# A nanobody against QueH, edit by edit

A methionine sat among the charged side chains of a helix on the target, the epoxyqueuosine reductase QueH. That helix, a neighboring strand with its flanking loops, and a pair of tyrosines from later in the chain made up most of the site. All effects on binding described here were estimated from computed structures, and none was tested by experiment.

Target sequence: MSDKELLPQKEHSTHKEHSTGNEPRTGFQRPVLTLPNQADKLLLHSCCAPCSGEVMEAITASGIQYTIFFYNPNIHPQREYLIRKEENMRFAEKQGIPFVDADYDSDNWFERAKGMEWEPERGIRCTLCFDMRFERTALYAHEHGFSVISSSLGISRWKNMQQINQCGVTAASRYPGMTYWDYNWRKGGGSARMIDISKRERFYQQEYCGCIYSLRDTNKHRKAQGRDIIRIGTLYYGDNAASDNDATADKDQGDRG

Starting nanobody: QVQLVESGGGLVQAGGSLRLSCAASGFTFELYSMAWFRRAPGKEREFVAAIRSLRDRTYYTDSVKGRFTISRDHAKNTVSLQMNSLRPEDTAVYYCARIQISTPYYSVEDFDYWGQGTRVTVSA

The two are predicted to dock like this:
């Protein structure tokens, strides 16, 4: 167990330094969670391993039965999509949690995103992106007997939690009796535990939101600051990552019709 | 449309070998994990072997470990099952399938697309 372990630790300590045998820091105590509506199982949409790590451990520690639903047509190029999926899948496998590998569906994403290529982050393109993912999550939940859905997306400080929650509530409202669980995953030590779990598990770190337009905009910002552009997969494969620039990322979507 | 087409089945004597092949089309092959199942006469389908999408990790049911090898060729979009030291108990229709849900149990319900199967008969 790492010192950043999620379980409560007995010894309270100021941590940091030791001079006369003070114990290391006790871990933070995770709240015990319960599903709304006395539901017995949860369908959890997941976008990536670093965001999902704390959410999954919190749900597991609370004794809640759940299934991961991986539907992310917004992640480009295909190489980045594969890395994010496999990292999330291996953590779910390690935890013994069912992982639904939904279709990539990227052609549909591009079709629906037409005309939004230059919209700012957190704008209408991001709403569309959340809508697509939660619409499919709610549909799967309806078809497979889940009355509660949620998402790991809201733990990321790069995203607008209110925007995400609105999309989730809207998607769930299409099915009588379905609830989007809008628990604030960032509070109660959640953001800190997310970082600790990601370090412990050596998760692949995302360098951009996921879509090709976010990659384009992130690389423009990096270039303006004199920084290297993102090289897809370098943090996962090392020197064998997809080399080069935004144009390479665009072309890696070659299964688009 | 997704298609999985098995081939390579046949009649073989106990102790012999066969290589099954599954040609996949209609989807981006390298993004998905694949498996072989089999159905013996009068029995339900049972898991035989799986190969995962990233790093081609492999998994086997206990009764075939050390005798069967699953592999895939990303250039040809094929999944293969090399079956050595065959026994009469290996007689079955063998099915290629695509994994939809990753669980430790590889239940039939975890798979979204199936081939039509190829028959393997192992004679004494």
């Amino acid at each position: 167990m790492s010192d950043k372990e999620l379980l409560p630790q007995k010894e309270h300590s100021t941590h940091k330094e030791h001079s006369t045998g003070n114990e290391p820091r006790t871990g933070f105590q995770r709240p015990v969670l319960t599903l709304p509506n006395q539901a017995d199982k949860l369908l959890l949409h997941s976008c990536c391993a670093p965001c999902s790590g704390e959410v999954m451990e919190a749900i597991t520690a609370s004794g809640i039965q759940y299934t991961i639903f991986f539907y992310n047509p917004n992640i480009h190029p295909q190489r980045e999509y594969l890395i994010r999926k496999e990292e999330n899948m291996r953590f779910a496998e390690k935890q013994g949690i069912p992982f639904v590998d939904a279709d990539y569906d990227s052609d549909n994403w591009f079709e629906r995103a037409k005309g939004m290529e230059w919209e700012p982050e957190r704008g209408i393109r991001c709403t569309l992106c959340f809508d697509m993912r939660f619409e499919r999550t709610a549909l799967y939940a309806h078809e497979h007997g889940f009355s509660v859905i949620s998402s790991s997306l809201g733990i990321s400080r790069w995203k607008n939690m209110q925007q995400i929650n609105q999309c989730g509530v809207t998607a769930a409202s299409r099915y009588p009796g379905m609830t989007y669980w809008d628990y604030n995953w960032r509070k109660g030590g959640g953001s800190a535990r997310m970082i600790d779990i990601s370090k412990r598990e050596r998760f692949y770190q995302q360098e951009y939101c996921g879509c090709i337009y976010s990659l384009r905009d992130t690389n423009k910002h990096r270039k303006a600051q004199g920084r290297d552009i993102i090289r897809i997969g370098t943090l996962y494969y090392g020197d064998n990552a997809a080399s080069d620039n935004d144009a390479t990322a665009d072309k890696d979507q070659g299964d688009r019709g | 449309q997704v298609q999985l087409v098995e081939s390579g089945g046949g009649l073989v004597q106990a102790g012999g070998s066969l290589r099954l092949s599954c040609a996949a089309s209609g989807f981006t092959f390298e993004l998905y994990s694949m498996a072989w199942f089999r159905r013996a006469p009068g029995k339900e389908r049972e898991f035989v072997a799986a190969i995962r999408s990233l790093r081609d990790r492999t998994y086997y049911t206990d009764s075939v470990k050390g005798r069967f090898t699953i592999s895939r060729d990303h250039a040809k979009n094929t999944v293969s099952l090399q079956m050595n030291s065959l026994r009469p108990e290996d007689t079955a229709v063998y099915y290629c399938a695509r994994i939809q849900i990753s669980t430790p149990y590889y239940s039939v319900e975890d798979f979204d697309y199936w081939g039509q199967g190829t028959r393997v008969t192992v004679s004494a």

Residues were numbered sequentially along each chain, not by an antibody scheme. Below, QueH residues are marked as the target's, and all others belong to the binder's three binding loops, CDR1 to CDR3. Each variant was built on and compared with the best design so far, called the parent sequence.

## CDR1 and CDR2 along the helix

The first variant combined Y32N in CDR1 with S53R in CDR2. Y32 had only grazed target loop residues D101 to Y104, while S53 had hydrogen-bonded to E86 on the target helix. The variant was predicted to bind less tightly than the parent sequence. It could not be placed reliably on the target, so neither edit could be singled out.

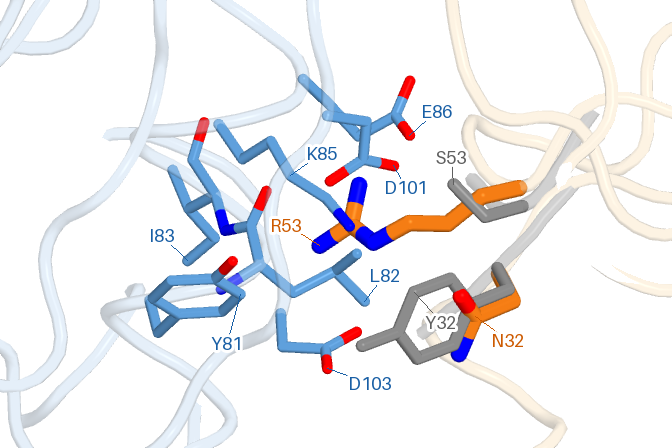
Y32N and S53R, laid onto the parent's pose near target K85, E86, D101 and D103, with old side chains gray, new ones orange and target residues blue. Here and below, any dashes link polar atoms that lie close in one sampled model; the text counts only contacts that most of the models share.

L31T in CDR1 came with R57K in CDR2. L31 had rested against target Q78, Y81 and L82, its backbone hydrogen-bonded to target K85, whereas R57 had no regular partner. This variant also bound less tightly in the prediction, and its placement was uncertain. A smaller, more polar threonine may have suited that largely nonpolar patch poorly, though R57K could have contributed.

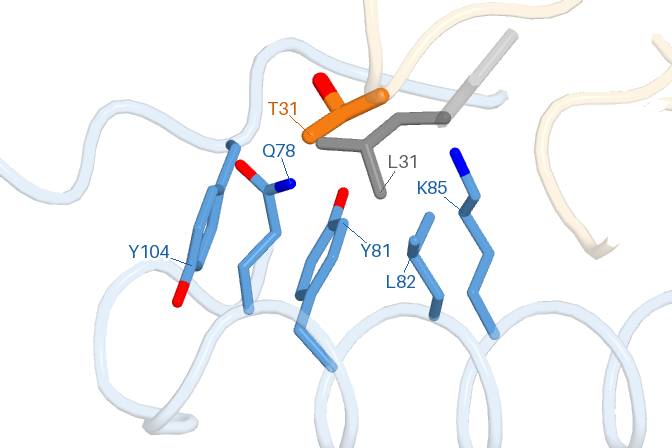
L31T beside target Q78, Y81, L82, K85 and Y104.

S53R was then made alone, replacing the serine that bonded to target E86. Carrying it, the binder formed a weaker predicted interaction than the parent sequence, again with no dependable pose. Arginine can pair with glutamate, but only if it has room, and this position may have been too cramped.

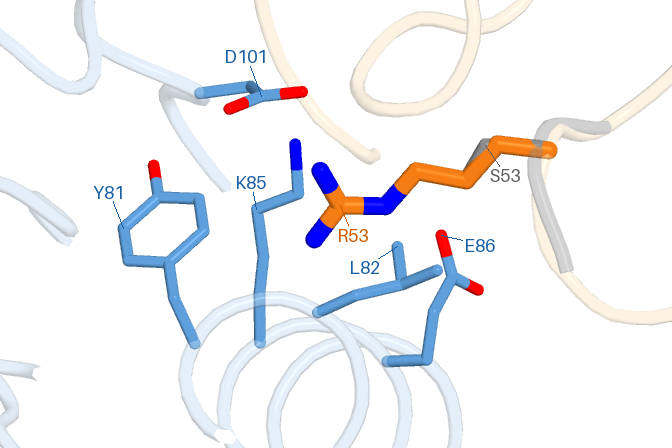
S53R, laid onto the parent's pose near target Y81, L82, K85 and E86.

## CDR3 along the strand

S102I changed a CDR3 serine that lay against target M89, the helix methionine, and shared a backbone hydrogen bond with F99 on the target strand. With this edit, binding was expected to strengthen greatly. Isoleucine kept both contacts and added packing against target E93 and F99. The binder also shifted, and R55 in CDR2 gained a hydrogen bond to target Y236. Isoleucine is nonpolar and branches at its beta carbon, which favors an extended backbone, so it probably filled space between helix and strand while supporting the backbone pairing. This variant became the parent sequence.

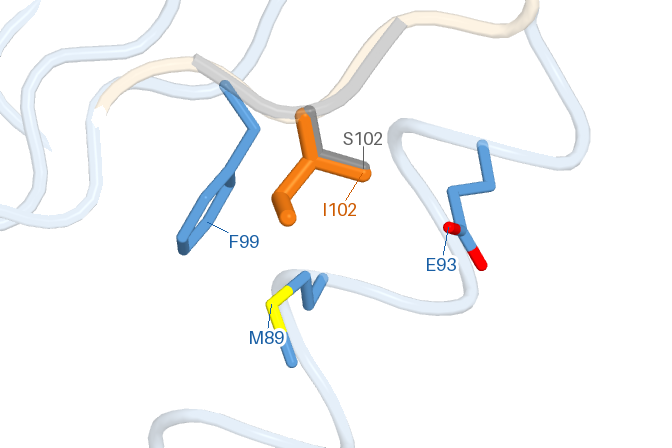
S102I beside target M89, E93 and F99, with the old binder laid onto the new pose.

I99Q altered a CDR3 residue that had no consistent contact with the target. Under this edit, predicted affinity rose sharply. Glutamine found no lasting partner either, but the binder moved again. L54 reached target I83, while R57 settled against target R90 and formed a salt bridge with target E93. Y32 lost a hydrogen bond to the backbone of target Y104, and R98 lost a salt bridge with target D103. The benefit was presumably indirect, perhaps through the shape of CDR3. I99Q was carried forward.

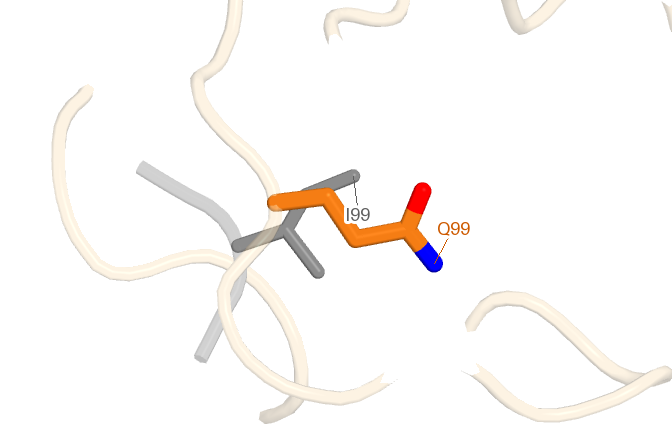
I99Q, with no target residue near enough to be drawn.

## The leucines and tyrosine of CDR1 and CDR2

L31V shortened a leucine that by now touched target Y104 as well as target Q78, Y81 and L82. The variant was predicted to bind far less tightly than the parent sequence. Valine kept the helix contacts but fell short of target Y104. In CDR2, R57 left target R90, and Y59 lost a hydrogen bond to target E93. Leucine's extra length probably let it span helix and loop.

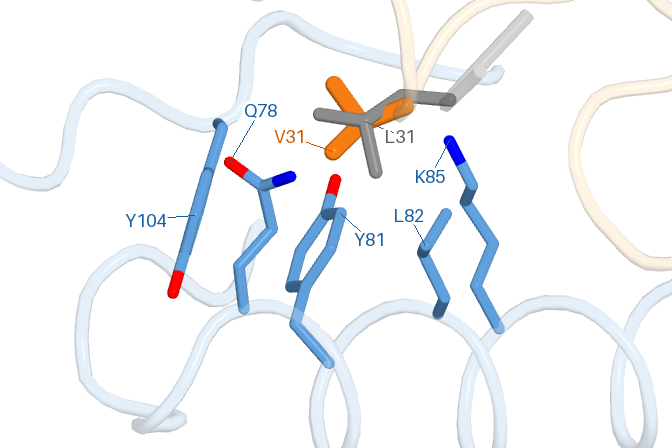
L31V among target Q78, Y81, L82, K85 and Y104.

Y32F removed the hydroxyl from a tyrosine that brushed target D101 and D103. As modeled, this variant bound less tightly. Phenylalanine retained only a glancing contact with target D101. The hydroxyl may have suited this acidic edge, although such faint contacts explained little.

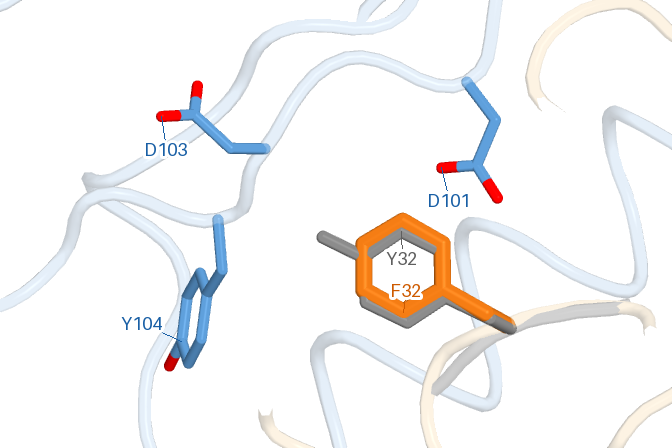
Y32F near target D101, D103 and Y104.

L54Y replaced a CDR2 leucine nestled among target L82, I83, E86 and Y236. Carrying tyrosine, the binder formed a much weaker predicted interaction. The ring touched only target E86 and Y237. R55 lost its bond to target Y236, and R57 lost salt bridges to target E86 and E93. The ring seemed too bulky for leucine's niche, disturbing the rest of the loop.

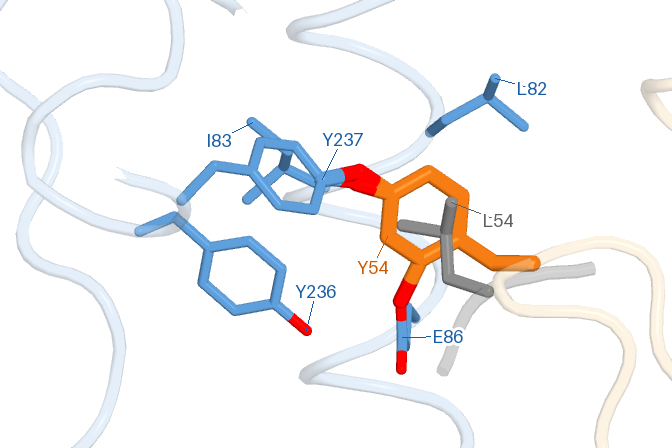
L54Y among target L82, I83, E86, Y236 and Y237.

L54T put a small polar residue in place of that same leucine. With this edit, binding was expected to weaken. Threonine touched target L82 and E86 and hydrogen-bonded to the latter, but missed target I83 and Y236, while R57 parted from target R90. The new hydrogen bond apparently did not repay the lost packing.

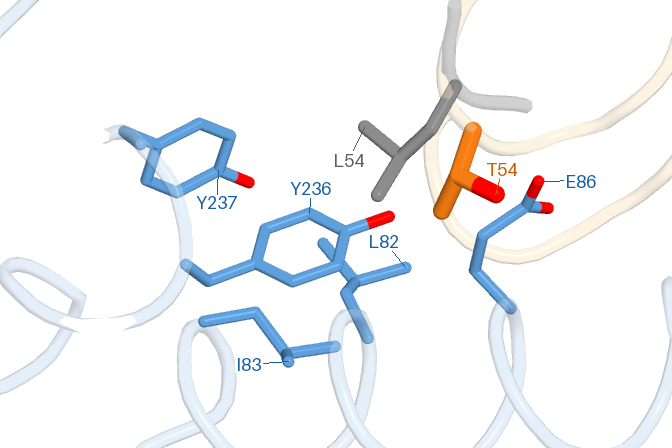
L54T among target L82, I83, E86, Y236 and Y237.

## The strand and its flanking loops

Q100K and Y106F were made together in CDR3. Q100 had shared a backbone hydrogen bond with target D101, and Y106 had no persistent target contact. Under these edits, computed affinity moved upward. K100 kept the backbone bond, lay against target D101 and formed a salt bridge with target D103, while F106 still had no regular partner. A positive charge beside two aspartates was a plausible reason, but neither edit was tested alone. Both entered the parent sequence.

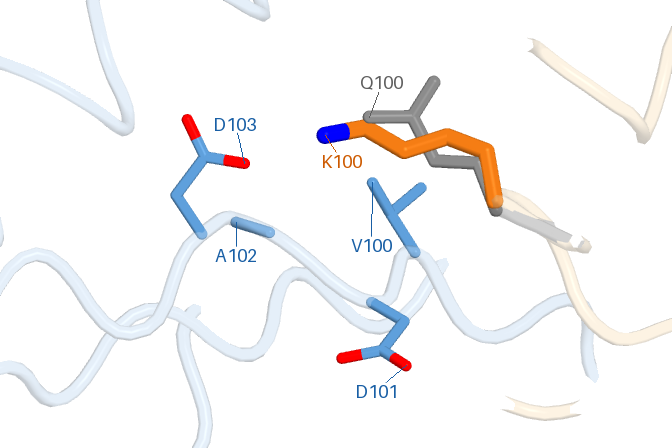
Q100K beside target V100, D101, A102 and D103.

I102L exchanged the isoleucine lying against target M89, E93 and F99 for its isomer. The variant was predicted to bind far less tightly, and no trustworthy pose emerged. Because the two side chains are alike in size and greasiness, the result suggested that the position of the branch mattered.

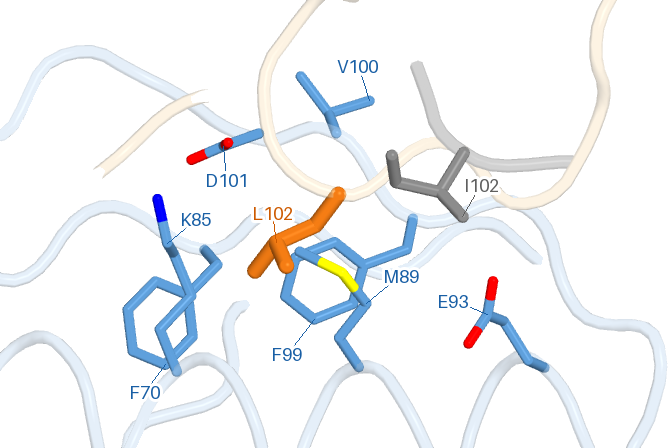
I102L, laid onto the parent's pose near target M89, E93 and F99.

Y32R placed a positive charge where tyrosine had skimmed target D101 and D103. This variant bound much less tightly in the prediction, and its position on the target was unresolved. Nearby acids were evidently no guarantee of a useful salt bridge. Taken with Y32F, the result hinted that both ring and hydroxyl mattered, possibly in supporting the binder's own loops.

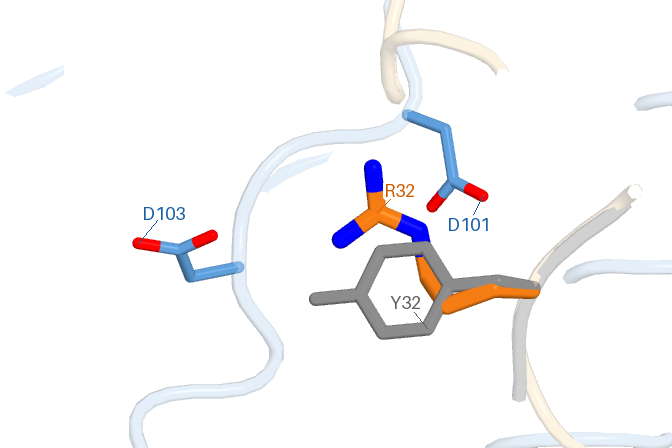
Y32R, laid onto the parent's pose near target D101 and D103.

Y59K in CDR2 was paired with T103V in CDR3. Y59 had hydrogen-bonded to target E93, and T103 had leaned on target P98, just before the strand. Carrying both edits, the binder formed a far weaker computed interaction. Without a reliable structure or either single edit, the cause remained open.

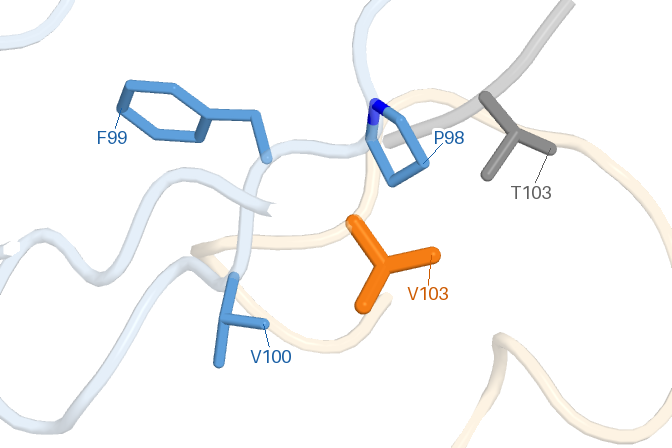
T103V, laid onto the parent's pose near target P98, F99 and V100.

## Packing at both ends of the helix

L31P replaced the leucine that touched target Q78, Y81, L82 and Y104 and bonded through its backbone to target K85. With proline there, binding was expected to weaken greatly. No well-defined pose was obtained. Proline has little reach and restricts the backbone, so it may have both removed packing and distorted CDR1.

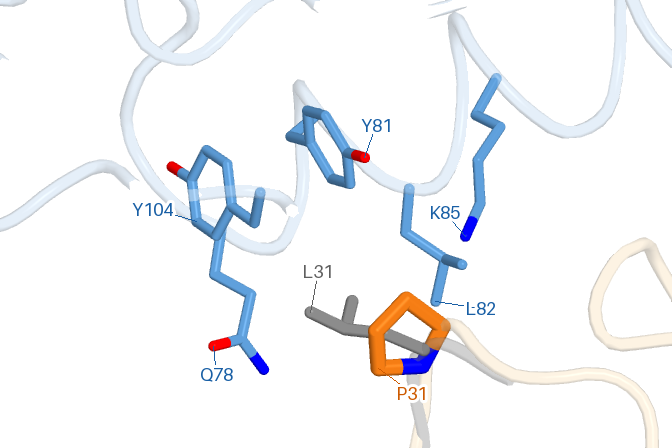
L31P, laid onto the parent's pose near target Q78, Y81, L82, K85 and Y104.

I102W put a large ring where isoleucine met target M89, E93 and F99. Under this edit, predicted affinity moved downward. Tryptophan preserved the backbone bond, but packed against target E93, G96 and I97. R52 in CDR2 picked up target E86 and M89, and Y59 leaned on target E93, while R57 lost target E86 and R90. The ring probably could not occupy isoleucine's space, and the rearranged contacts compensated only in part.

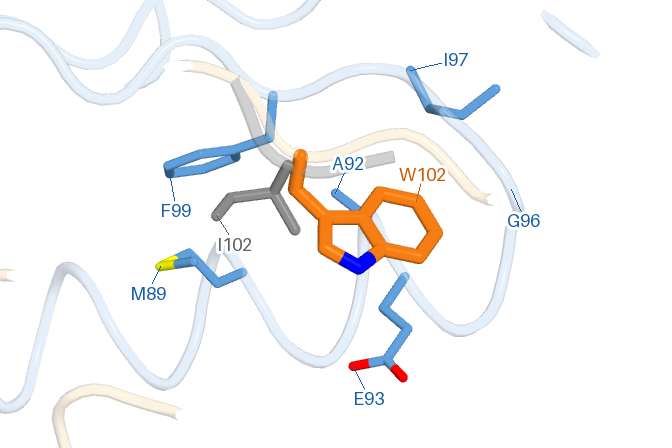
I102W among target M89, A92, E93, G96, I97 and F99.

L31V was next combined with K100Q. L31 had spanned the target helix and target Y104, and K100 had engaged target D101 and D103. The variant was predicted to bind far less tightly than the parent sequence. Valine again missed target Y104, and glutamine kept only the backbone bond to target D101. Since L31V alone had been very costly, this did not reveal how much the lysine was worth.

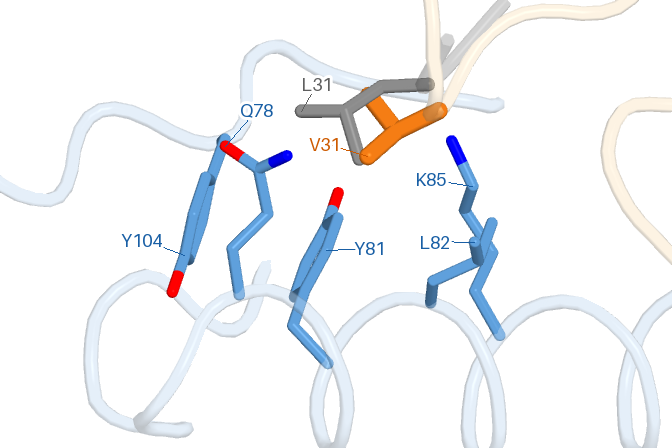
L31V beside target Q78, Y81, L82, K85 and Y104.

L31Y and I102L changed both the leucine against target Q78, Y81, L82 and Y104 and the isoleucine against target M89, E93 and F99. As modeled, the variant bound much less tightly and had no convincing placement. I102L had caused a large loss alone, so the effect of tyrosine at position 31 remained unknown.

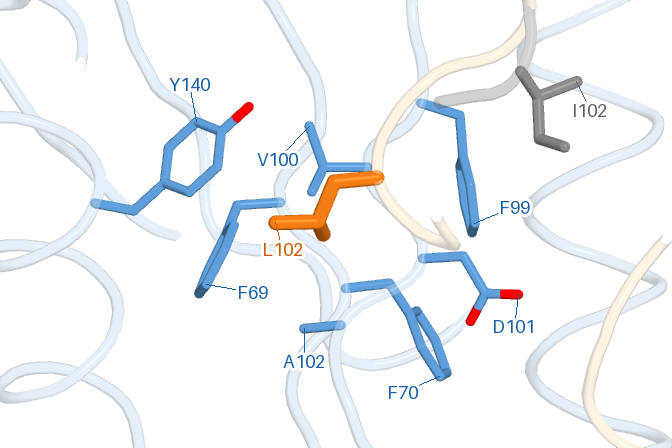
I102L, laid onto the parent's pose near target F70, F99, V100, D101 and Y140.

## The whole interface

The best design carried I99Q, Q100K, S102I and Y106F, all in CDR3. It was predicted to bind far more tightly than the starting nanobody, and its interface was modeled with confidence.

Final sequence: QVQLVESGGGLVQAGGSLRLSCAASGFTFELYSMAWFRRAPGKEREFVAAIRSLRDRTYYTDSVKGRFTISRDHAKNTVSLQMNSLRPEDTAVYYCARQKIITPYFSVEDFDYWGQGTRVTVSA

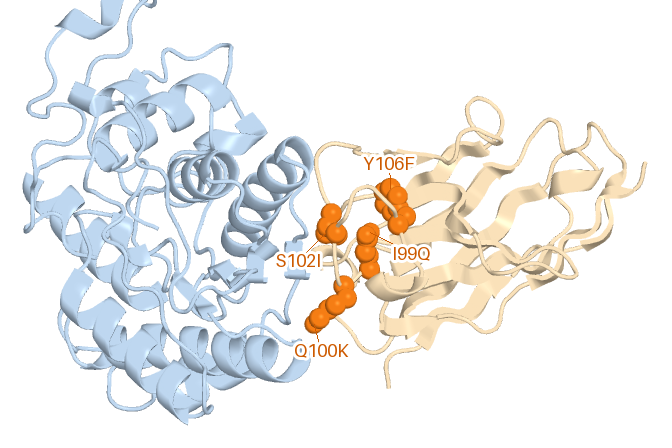
The final complex, with the target pale blue, the binder pale orange and side chains that differ from the start shown as orange spheres.

The predictions favored a CDR3 that paired its backbone with target F99 and D101, with isoleucine at position 102 against target M89, E93 and F99, and T103 against target P98. They preferred glutamine to isoleucine at position 99, despite its lack of steady contact. Lysine at position 100, reaching target D103, was favored in combination with F106.

Along the helix, they favored two leucines, L31 spanning target Y81, L82 and Y104, and L54 lying among target L82, I83 and Y236. Polar contacts surrounded these in the final model: E30 met target Q78, R55 met target Y236, and R52, R57 and Y59 converged on target E93, with R57 also bridging to target E86.

The predictions argued against shorter residues at position 31, threonine or tyrosine at 54, and serine, leucine or tryptophan at 102. They also favored keeping Y32 and the small S53, where arginine fared poorly despite nearby acids. On this surface, matching charge or greasiness appeared to help only when the side chain's shape fitted too.